The target is the addiction module component: MNKDLPKVALELWRADALVLFDWLQEIDLNAVPISHPAQKQALMDLLTRLEETDAAVATHEETDAAKAEVSQDMGW

The starting binder is a nanobody, numbered sequentially along its chain: QVQLVESGGGLVQAGGSLRLSCAASGSVSSINFNGWYRQAPGKERELVAAIYSNSTAAYYADSVKGRFTISRDNAKNTVYLQMNSLKPEDTAVYYCAARLTGGTEKYWGQGTQVTVSS

Modelled complex:
Amino acid sequence: MNKDLPKVALELWRADALVLFDWLQEIDLNAVPISHPAQKQALMDLLTRLEETDAAVATHEETDAAKAEVSQDMGW
Amino acid sequence: QVQLVESGGGLVQAGGSLRLSCAASGSVSSINFNGWYRQAPGKERELVAAIYSNSTAAYYADSVKGRFTISRDNAKNTVYLQMNSLKPEDTAVYYCAARLTGGTEKYWGQGTQVTVSS
Repeated sequence: MNKDLPKVALELWRADALVLFDWLQEIDLNAVPISHPAQKQALMDLLTRLEETDAAVATHEETDAAKAEVSQDMGW
Repeated sequence: QVQLVESGGGLVQAGGSLRLSCAASGSVSSINFNGWYRQAPGKERELVAAIYSNSTAAYYADSVKGRFTISRDNAKNTVYLQMNSLKPEDTAVYYCAARLTGGTEKYWGQGTQVTVSS
């Protein structure tokens, strides 16, 4: 059994991370449309990686501000 | 508020098994995240297994896949970590943690020592 799985590094804009975490921890991950069970597992693993960031302890106010920041950046 | 109490740690020979328990009390119906972390002397605390209330899948760190299993008994508000095929490298203080849906902090237990002798 290989314990040392290869990794990919990713940098996210903080606002994106807050918005993404807030969404993933709220929706029913068992109901997300998938074509293979590995897709659900990958999404769960991503959620867990975000759990280990500051996104997981953001306040509602900080999360709302992040949504507004993304909207402003996109011109919405 | 959530209070977490770990139990089940101890001394075991390599190759052995232990089952850790994390009993939760307080506002337990709002718990979204349950995780088991470990911290060996001189090392940073690491997440080894996690479950979420919105998914049936579980997360495992590379080093414990195939050997450890996380589970939850909702009737008892207790999360378990079944640890099989233990190695000296698994020696650490094990902590359970919880986060409420939309919460701004994790709640931590006091930890339970697991020592694996060769």

All structures and binding outcomes here come from computed predictions, not from measurement.

## Candidate 1: Thr56Asp

Thr56Asp, in the binder's CDR2 loop, is favored by the calculation. Threonine hydrogen-bonds to the target's Asn30 and Lys40. Aspartate gives up the side-chain bond to Asn30, keeps the backbone bond and packing there, and forms a salt bridge with Lys40. Pairing the lysine with a full negative charge probably accounts for the gain. This candidate becomes the working design.

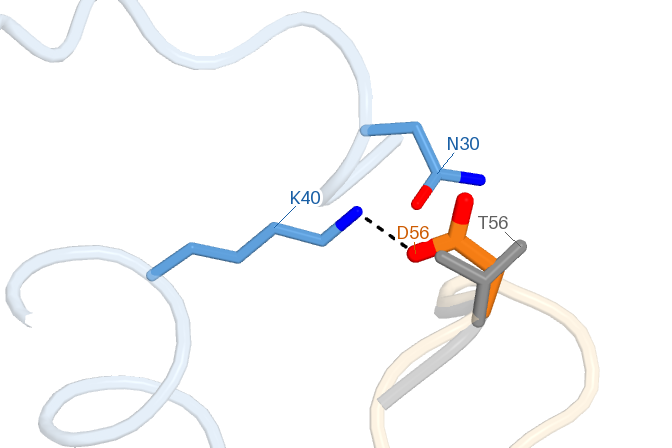
Thr56Asp, with the old side chain in gray, the new one in orange, and target residues Asn30 and Lys40 in blue. The close-ups each come from a single predicted structure, whose polar contacts are dashed; only those that persist from model to model count as bonds in the text.

## Candidate 2: Tyr59Arg

With Tyr59Arg in CDR2, predicted affinity is far lower than for the working design. Tyrosine lies against the target's Asp45, Thr48 and Arg49 and hydrogen-bonds to Arg49. The new arginine instead contacts target Gln41 and Met44 and pairs with Asp45, while binder Ala58 loses its backbone bond to Gln41. The salt bridge appears to be poor compensation for a broad ring seated on the helix.

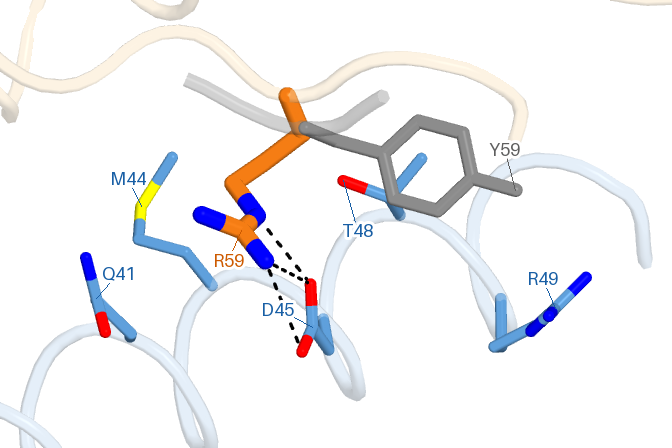
Tyr59Arg beside target residues Gln41, Met44, Asp45, Thr48 and Arg49.

## Candidate 3: Tyr52Leu and Gly102Ile

Tyr52Leu in CDR2 and Gly102Ile in CDR3 are together strongly disfavored by the calculation. Tyr52 spans the target's Met44, Leu47, Thr48 and Glu51, hydrogen-bonding to the glutamate. Leucine picks up target Leu29 but loses Thr48 and Glu51, and binder Asn54 loses part of its hold on the target backbone. Ile102 adds contact with target Phe21. The losses around position 52 seem the likelier cause, though neither mutation is isolated.

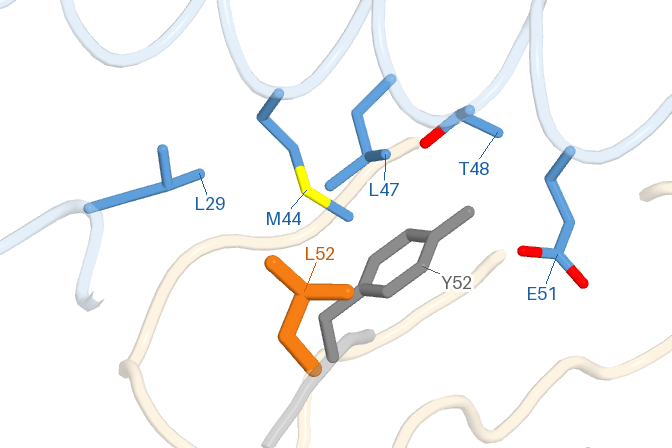
Tyr52Leu among target residues Leu29, Met44, Leu47, Thr48 and Glu51.

## Candidate 4: Arg99Asn and Lys106Tyr

The CDR3 mutations Arg99Asn and Lys106Tyr are predicted to destabilize the complex severely. Both original side chains form salt bridges with the target's Glu51, and Arg99 also rests against target Phe21. No reliable pose emerges, so the new contacts are unknown, but neutral replacements would leave Glu51 without these positive partners.

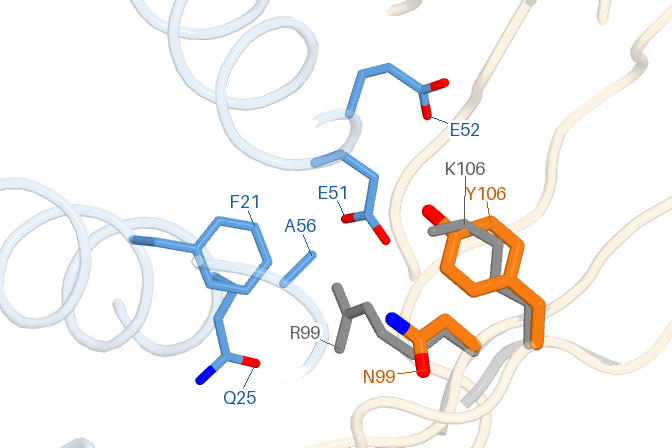
Arg99Asn and Lys106Tyr laid onto the working design's pose, near target Phe21, Glu51 and Glu52.

## Candidate 5: Phe33Met, Tyr52Phe and Ser55Glu

Predicted affinity is much lower when Phe33Met in CDR1 joins Tyr52Phe and Ser55Glu in CDR2. In the working design, Phe33 and Tyr52 both touch the target's Glu51, and Ser55 touches its Leu29. The candidate cannot be placed with confidence. Phenylalanine lacks the hydroxyl that bonds Tyr52 to Glu51, but losing the ring at 33 or adding charge beside a leucine could also matter.

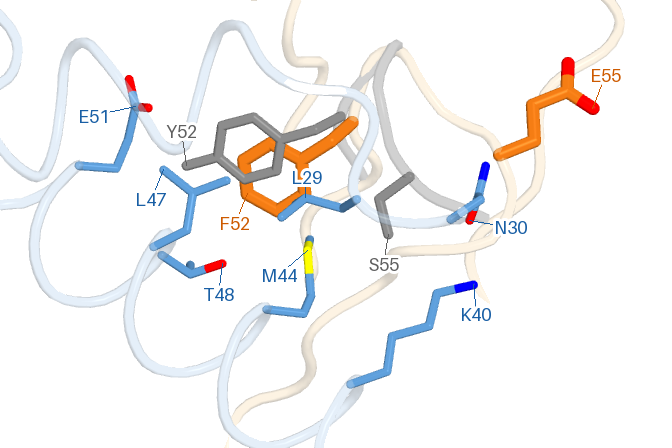
Tyr52Phe and Ser55Glu overlaid on the working design's pose, with target Leu29, Met44 and Glu51.

## Candidate 6: Asn54Ile

The calculation disfavors Asn54Ile in CDR2. The asparagine amide hydrogen-bonds to the backbone of target Leu24, Gln25 and Ile27, where a helix ends, and its main chain bonds to that of target Leu29. Isoleucine merely leans on target Glu26, Ile27 and Asp28, and binder Asp56 loses hold of target Asn30. Helix ends expose unpaired carbonyl groups, which plausibly explains why an amide suits this site better than a hydrocarbon.

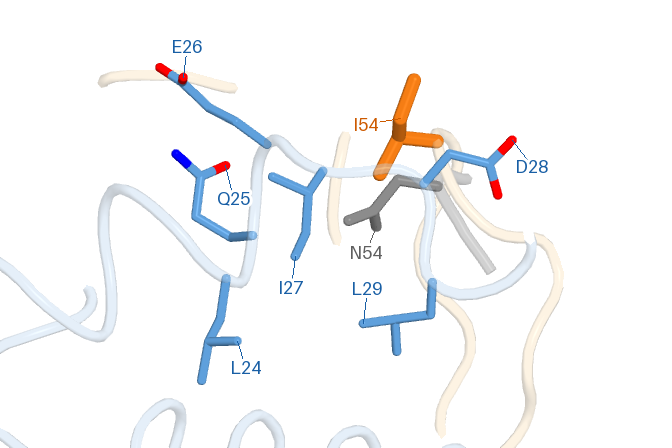
Asn54Ile against the target segment from Leu24 to Leu29.

## Candidate 7: Asn34Thr, Ser55Ala and Ala57Asn

Asn34Thr in CDR1, with Ser55Ala and Ala57Asn in CDR2, is predicted to stabilize the complex. Ala57 touches only the target's Met44, whereas Asn57 also reaches its Lys40 and hydrogen-bonds to its Gln41. Position 55 stays against target Leu29, and position 34 makes no lasting contact in either form. Binder Asn32 loses a bond to the backbone of target Gln25. Asn57 offers the most visible explanation, but the credit belongs to the set, and all three enter the working design.

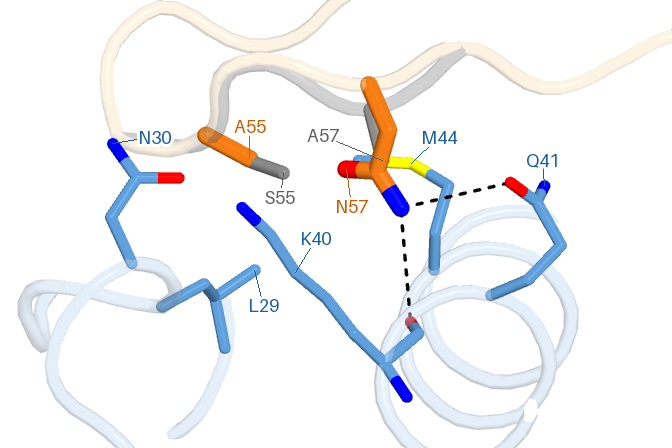
Ser55Ala and Ala57Asn with target Leu29, Asn30, Lys40, Gln41 and Met44.

## Candidate 8: Tyr52Ser and Thr104Lys

Combining Tyr52Ser with Thr104Lys in CDR3 makes predicted affinity far lower. Serine retains none of the tyrosine's contacts, while Lys104 touches the target's Thr59 as threonine does. The binder shifts, and its Asn54 and Lys106 lose bonds to the target backbone at Gln25 and Glu51, respectively. The shift suggests that the large ring at 52 helps seat the neighboring loops.

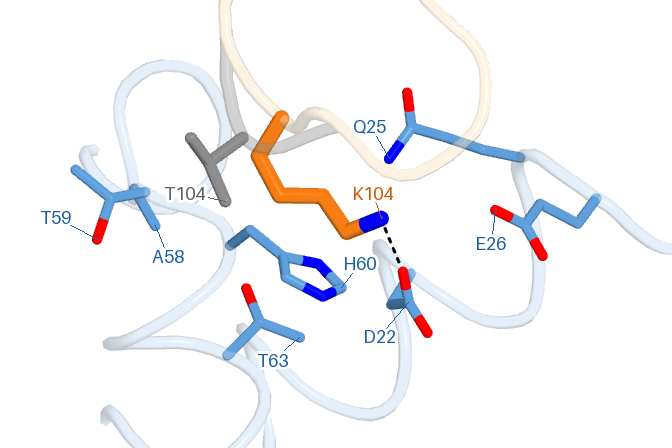
Thr104Lys near target Ala58, Thr59 and His60, with the earlier binder laid onto the new pose.

## Candidate 9: Tyr52Trp and Ala55Ser

Tyr52Trp with the reversion Ala55Ser is heavily disfavored by the calculation. Tryptophan covers more of the target, adding Phe21 and Gln25, but hydrogen-bonds to Thr48 instead of Glu51. Ser55 still touches target Leu29. Binder Asp56 and Asp62 lose their salt bridges to target Lys40 and Lys7, although binder Lys106 gains one to target Glu52. The bulkier ring may disturb polar pairings across the interface.

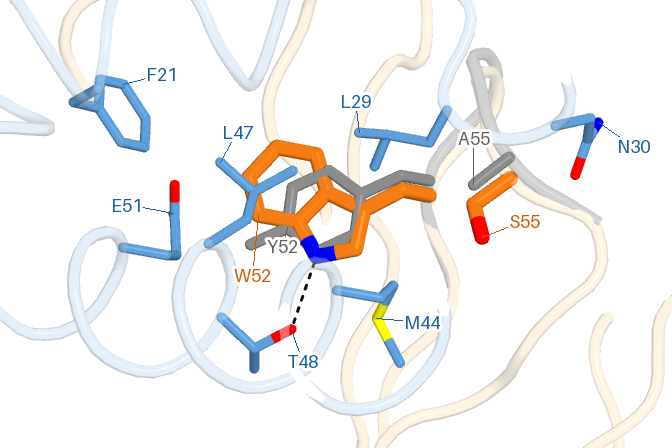
Tyr52Trp and Ala55Ser with target Phe21, Leu29, Met44, Thr48 and Glu51.

## Candidate 10: Ala55Gly, Tyr59Arg and Arg99Tyr

A large destabilization is predicted for Ala55Gly, Tyr59Arg and Arg99Tyr together. The mutations remove a methyl group beside target Leu29, the ring against target Arg49, and a positive partner of target Glu51. The modelled arrangement is too uncertain to show what replaces them. Tyr59Arg, already costly alone, probably contributes.

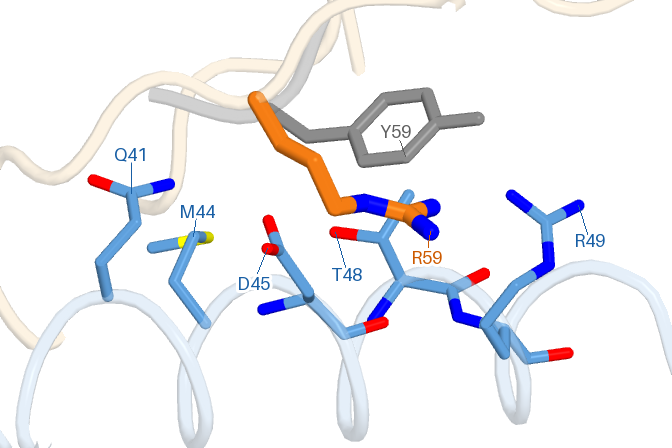
Tyr59Arg placed on the working design's pose, beside target Asp45, Thr48 and Arg49.

## Candidate 11: Ala55Ser, Asp56Ser and Thr104Tyr

Ala55Ser, Asp56Ser and Thr104Tyr give lower predicted affinity. Ser56 hydrogen-bonds to the target's Asn30 and Lys40, much as the original threonine does, but cannot form the salt bridge. Ser55 keeps its contact with target Leu29, and Tyr104 reaches target Val57 as well as Thr59. The result fits a preference for negative charge at 56, without separating it from the other changes.

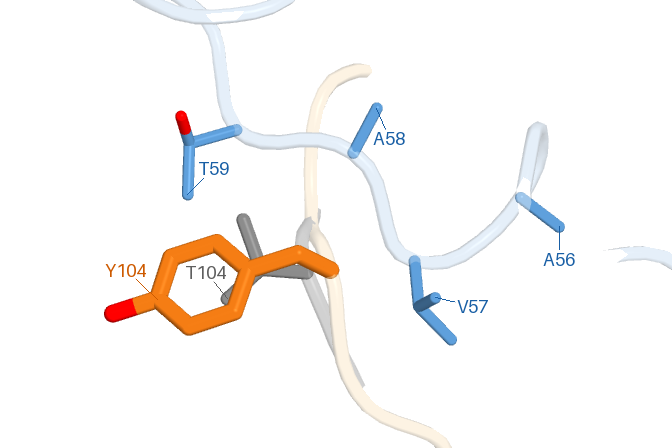
Thr104Tyr beside the target segment from Ala56 to Thr59.

## Candidate 12: Tyr52Asp and Tyr59His

The calculation strongly disfavors Tyr52Asp with Tyr59His. The two tyrosines cover the target helix from Met44 to Glu51, and without them no dependable binding geometry is found. Aspartate would bring negative charge near target Glu51 and its nonpolar neighbors, while histidine may be too short to reach target Arg49.

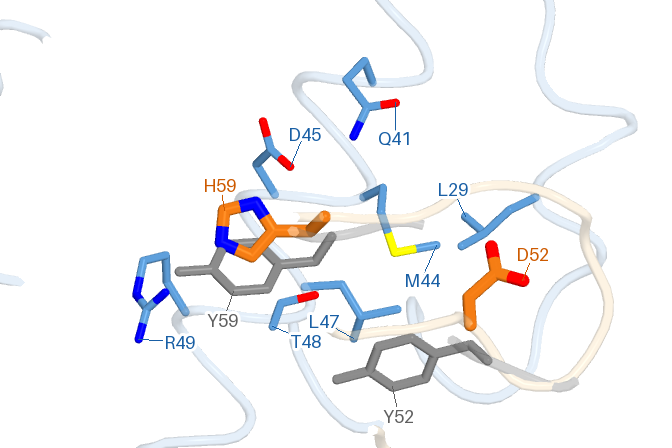
Tyr52Asp and Tyr59His superimposed on the working design's pose, with target Met44, Leu47, Thr48 and Arg49.

## Candidate 13: Ala58Ser and Gly102Arg

Predicted affinity is higher with Ala58Ser in CDR2 and Gly102Arg in CDR3. Where glycine only grazes the target, arginine forms salt bridges with its Asp22 and Glu26, a helical turn apart, and a main-chain hydrogen bond to its Gln25. Binder Arg99 also gains a bond to Gln25, and binder Asp62 one to the backbone of target Leu5. Ser58 simply preserves alanine's backbone bond to target Gln41, so the new charge pairing is the likelier source of the gain. Both mutations join the working design.

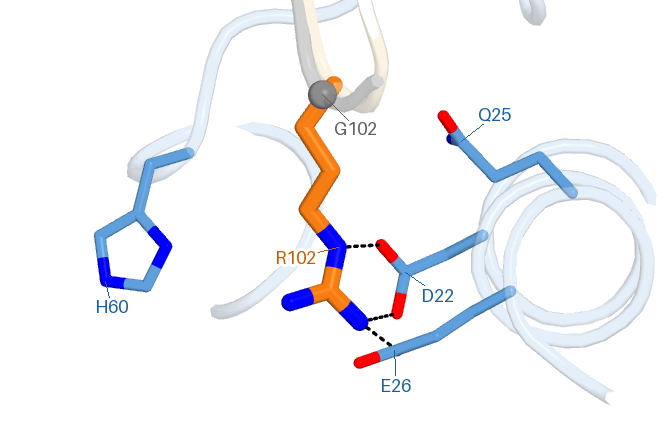
Gly102Arg with target Asp22, Gln25, Glu26 and His60.

## Candidate 14: Tyr52Trp, Asn57Pro and Arg102Gly

Tyr52Trp, Asn57Pro and Arg102Gly are predicted to destabilize the complex greatly. Tryptophan again bonds to target Thr48 in place of Glu51, and binder Asp56 again loses its salt bridge. Proline touches target Lys40 and Gln41 but lacks asparagine's hydrogen bonds to them, and glycine abandons target Asp22 and Glu26. With polar contacts lost at every site, the blame cannot be apportioned.

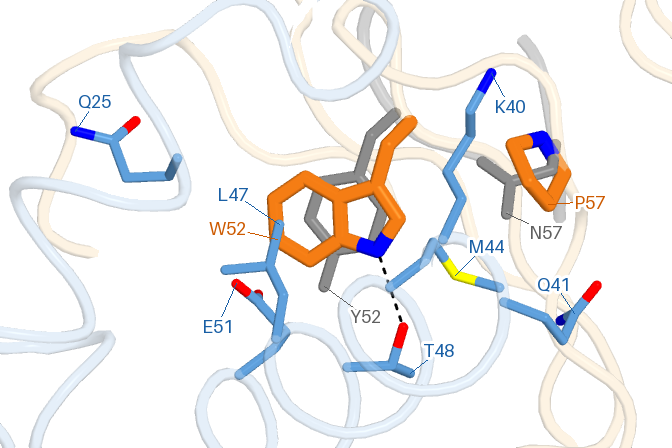
Tyr52Trp and Asn57Pro with target Lys40, Gln41, Met44, Thr48 and Glu51.

## Candidate 15: Asp56Met, Arg99Asn and Arg102His

For Asp56Met, Arg99Asn and Arg102His, predicted affinity is far lower. The replaced residues form salt bridges with the target's Lys40, Glu51, and Asp22 and Glu26, respectively. Their successors carry little or no charge, which may explain why the calculation finds no convincing placement for the binder.

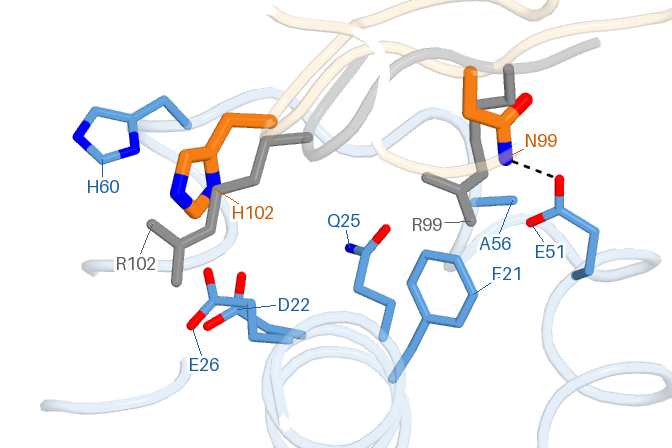
Arg99Asn and Arg102His with target Phe21, Asp22, Glu26 and Glu51.

## Candidate 16: Tyr52Ile

Tyr52Ile alone is sharply disfavored by the calculation. Tyrosine rests on the target's Met44 and Leu47 while bonding to its Glu51, and with isoleucine the pose becomes uncertain. This isolates the importance of position 52 and suggests that hydrophobicity is insufficient without the ring's shape and polar tip.

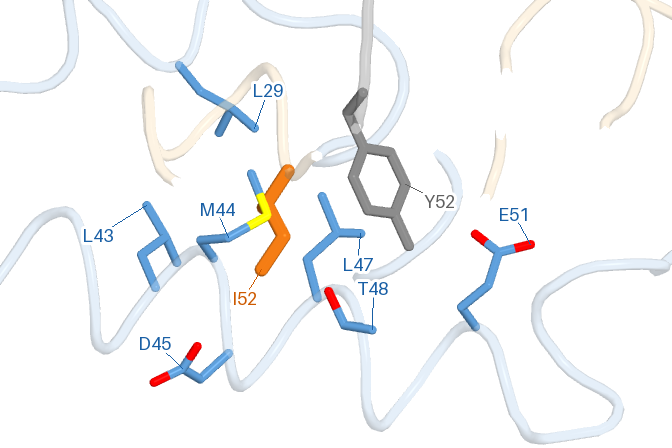
Tyr52Ile laid onto the working design's pose, among target Met44, Leu47, Thr48 and Glu51.

## Candidate 17: Arg102Gly

The reversion Arg102Gly is predicted to destabilize the complex. The salt bridges to target Asp22 and Glu26 disappear, as do the bonds from binder positions 99 and 102 to target Gln25. Because Ser58 remains, the comparison shows that arginine makes its own contribution. The working design keeps it.

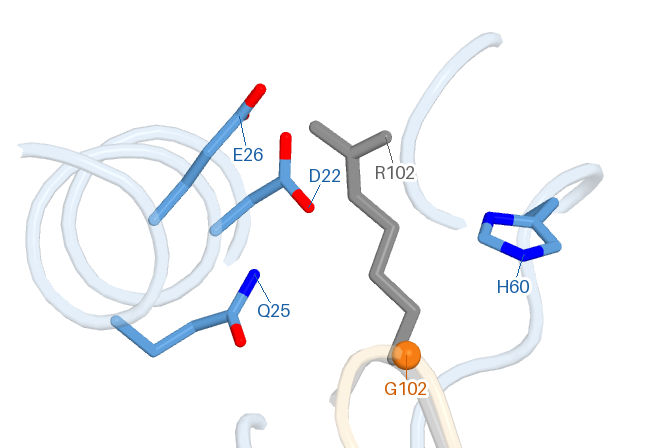
Arg102Gly beside target Asp22, Gln25, Glu26 and His60.

## The final design

Candidate 13 is the best overall, with far higher predicted affinity than the starting nanobody and a confidently modelled interface. It carries Asn34Thr, Ser55Ala, Thr56Asp, Ala57Asn, Ala58Ser and Gly102Arg.

Its sequence is: QVQLVESGGGLVQAGGSLRLSCAASGSVSSINFTGWYRQAPGKERELVAAIYSNADNSYYADSVKGRFTISRDNAKNTVYLQMNSLKPEDTAVYYCAARLTRGTEKYWGQGTQVTVSS

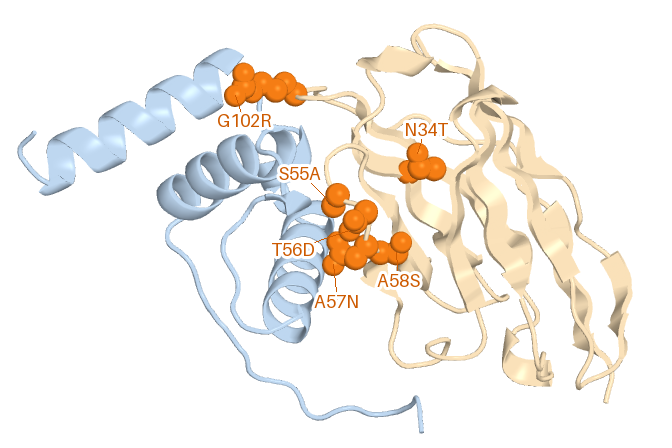
The final complex, with the target in pale blue, the binder in pale orange, and side chains that differ from the start as orange spheres.

The predictions favor a binder whose CDR2 lays tyrosines at 52 and 59 along the target helix, bonding to its Glu51 and Arg49. They also favor an amide at binder position 54 for the exposed target backbone and a negative charge at 56 for target Lys40. A small residue at 55 and asparagine at 57 are supported only as part of a group. In CDR3, positive side chains are preferred: arginine at 102 for target Asp22 and Glu26 and, on evidence from combined mutations, Arg99 and Lys106 for target Glu51.

The calculation disfavors neutralizing these charges, putting a hydrocarbon such as isoleucine at 54, or trading Tyr59 for a salt bridge. Every candidate that replaces Tyr52, whether with a smaller or a larger residue, fares much worse. The predicted gains come from keeping this aromatic core and adding complementary charges and hydrogen bonds around it.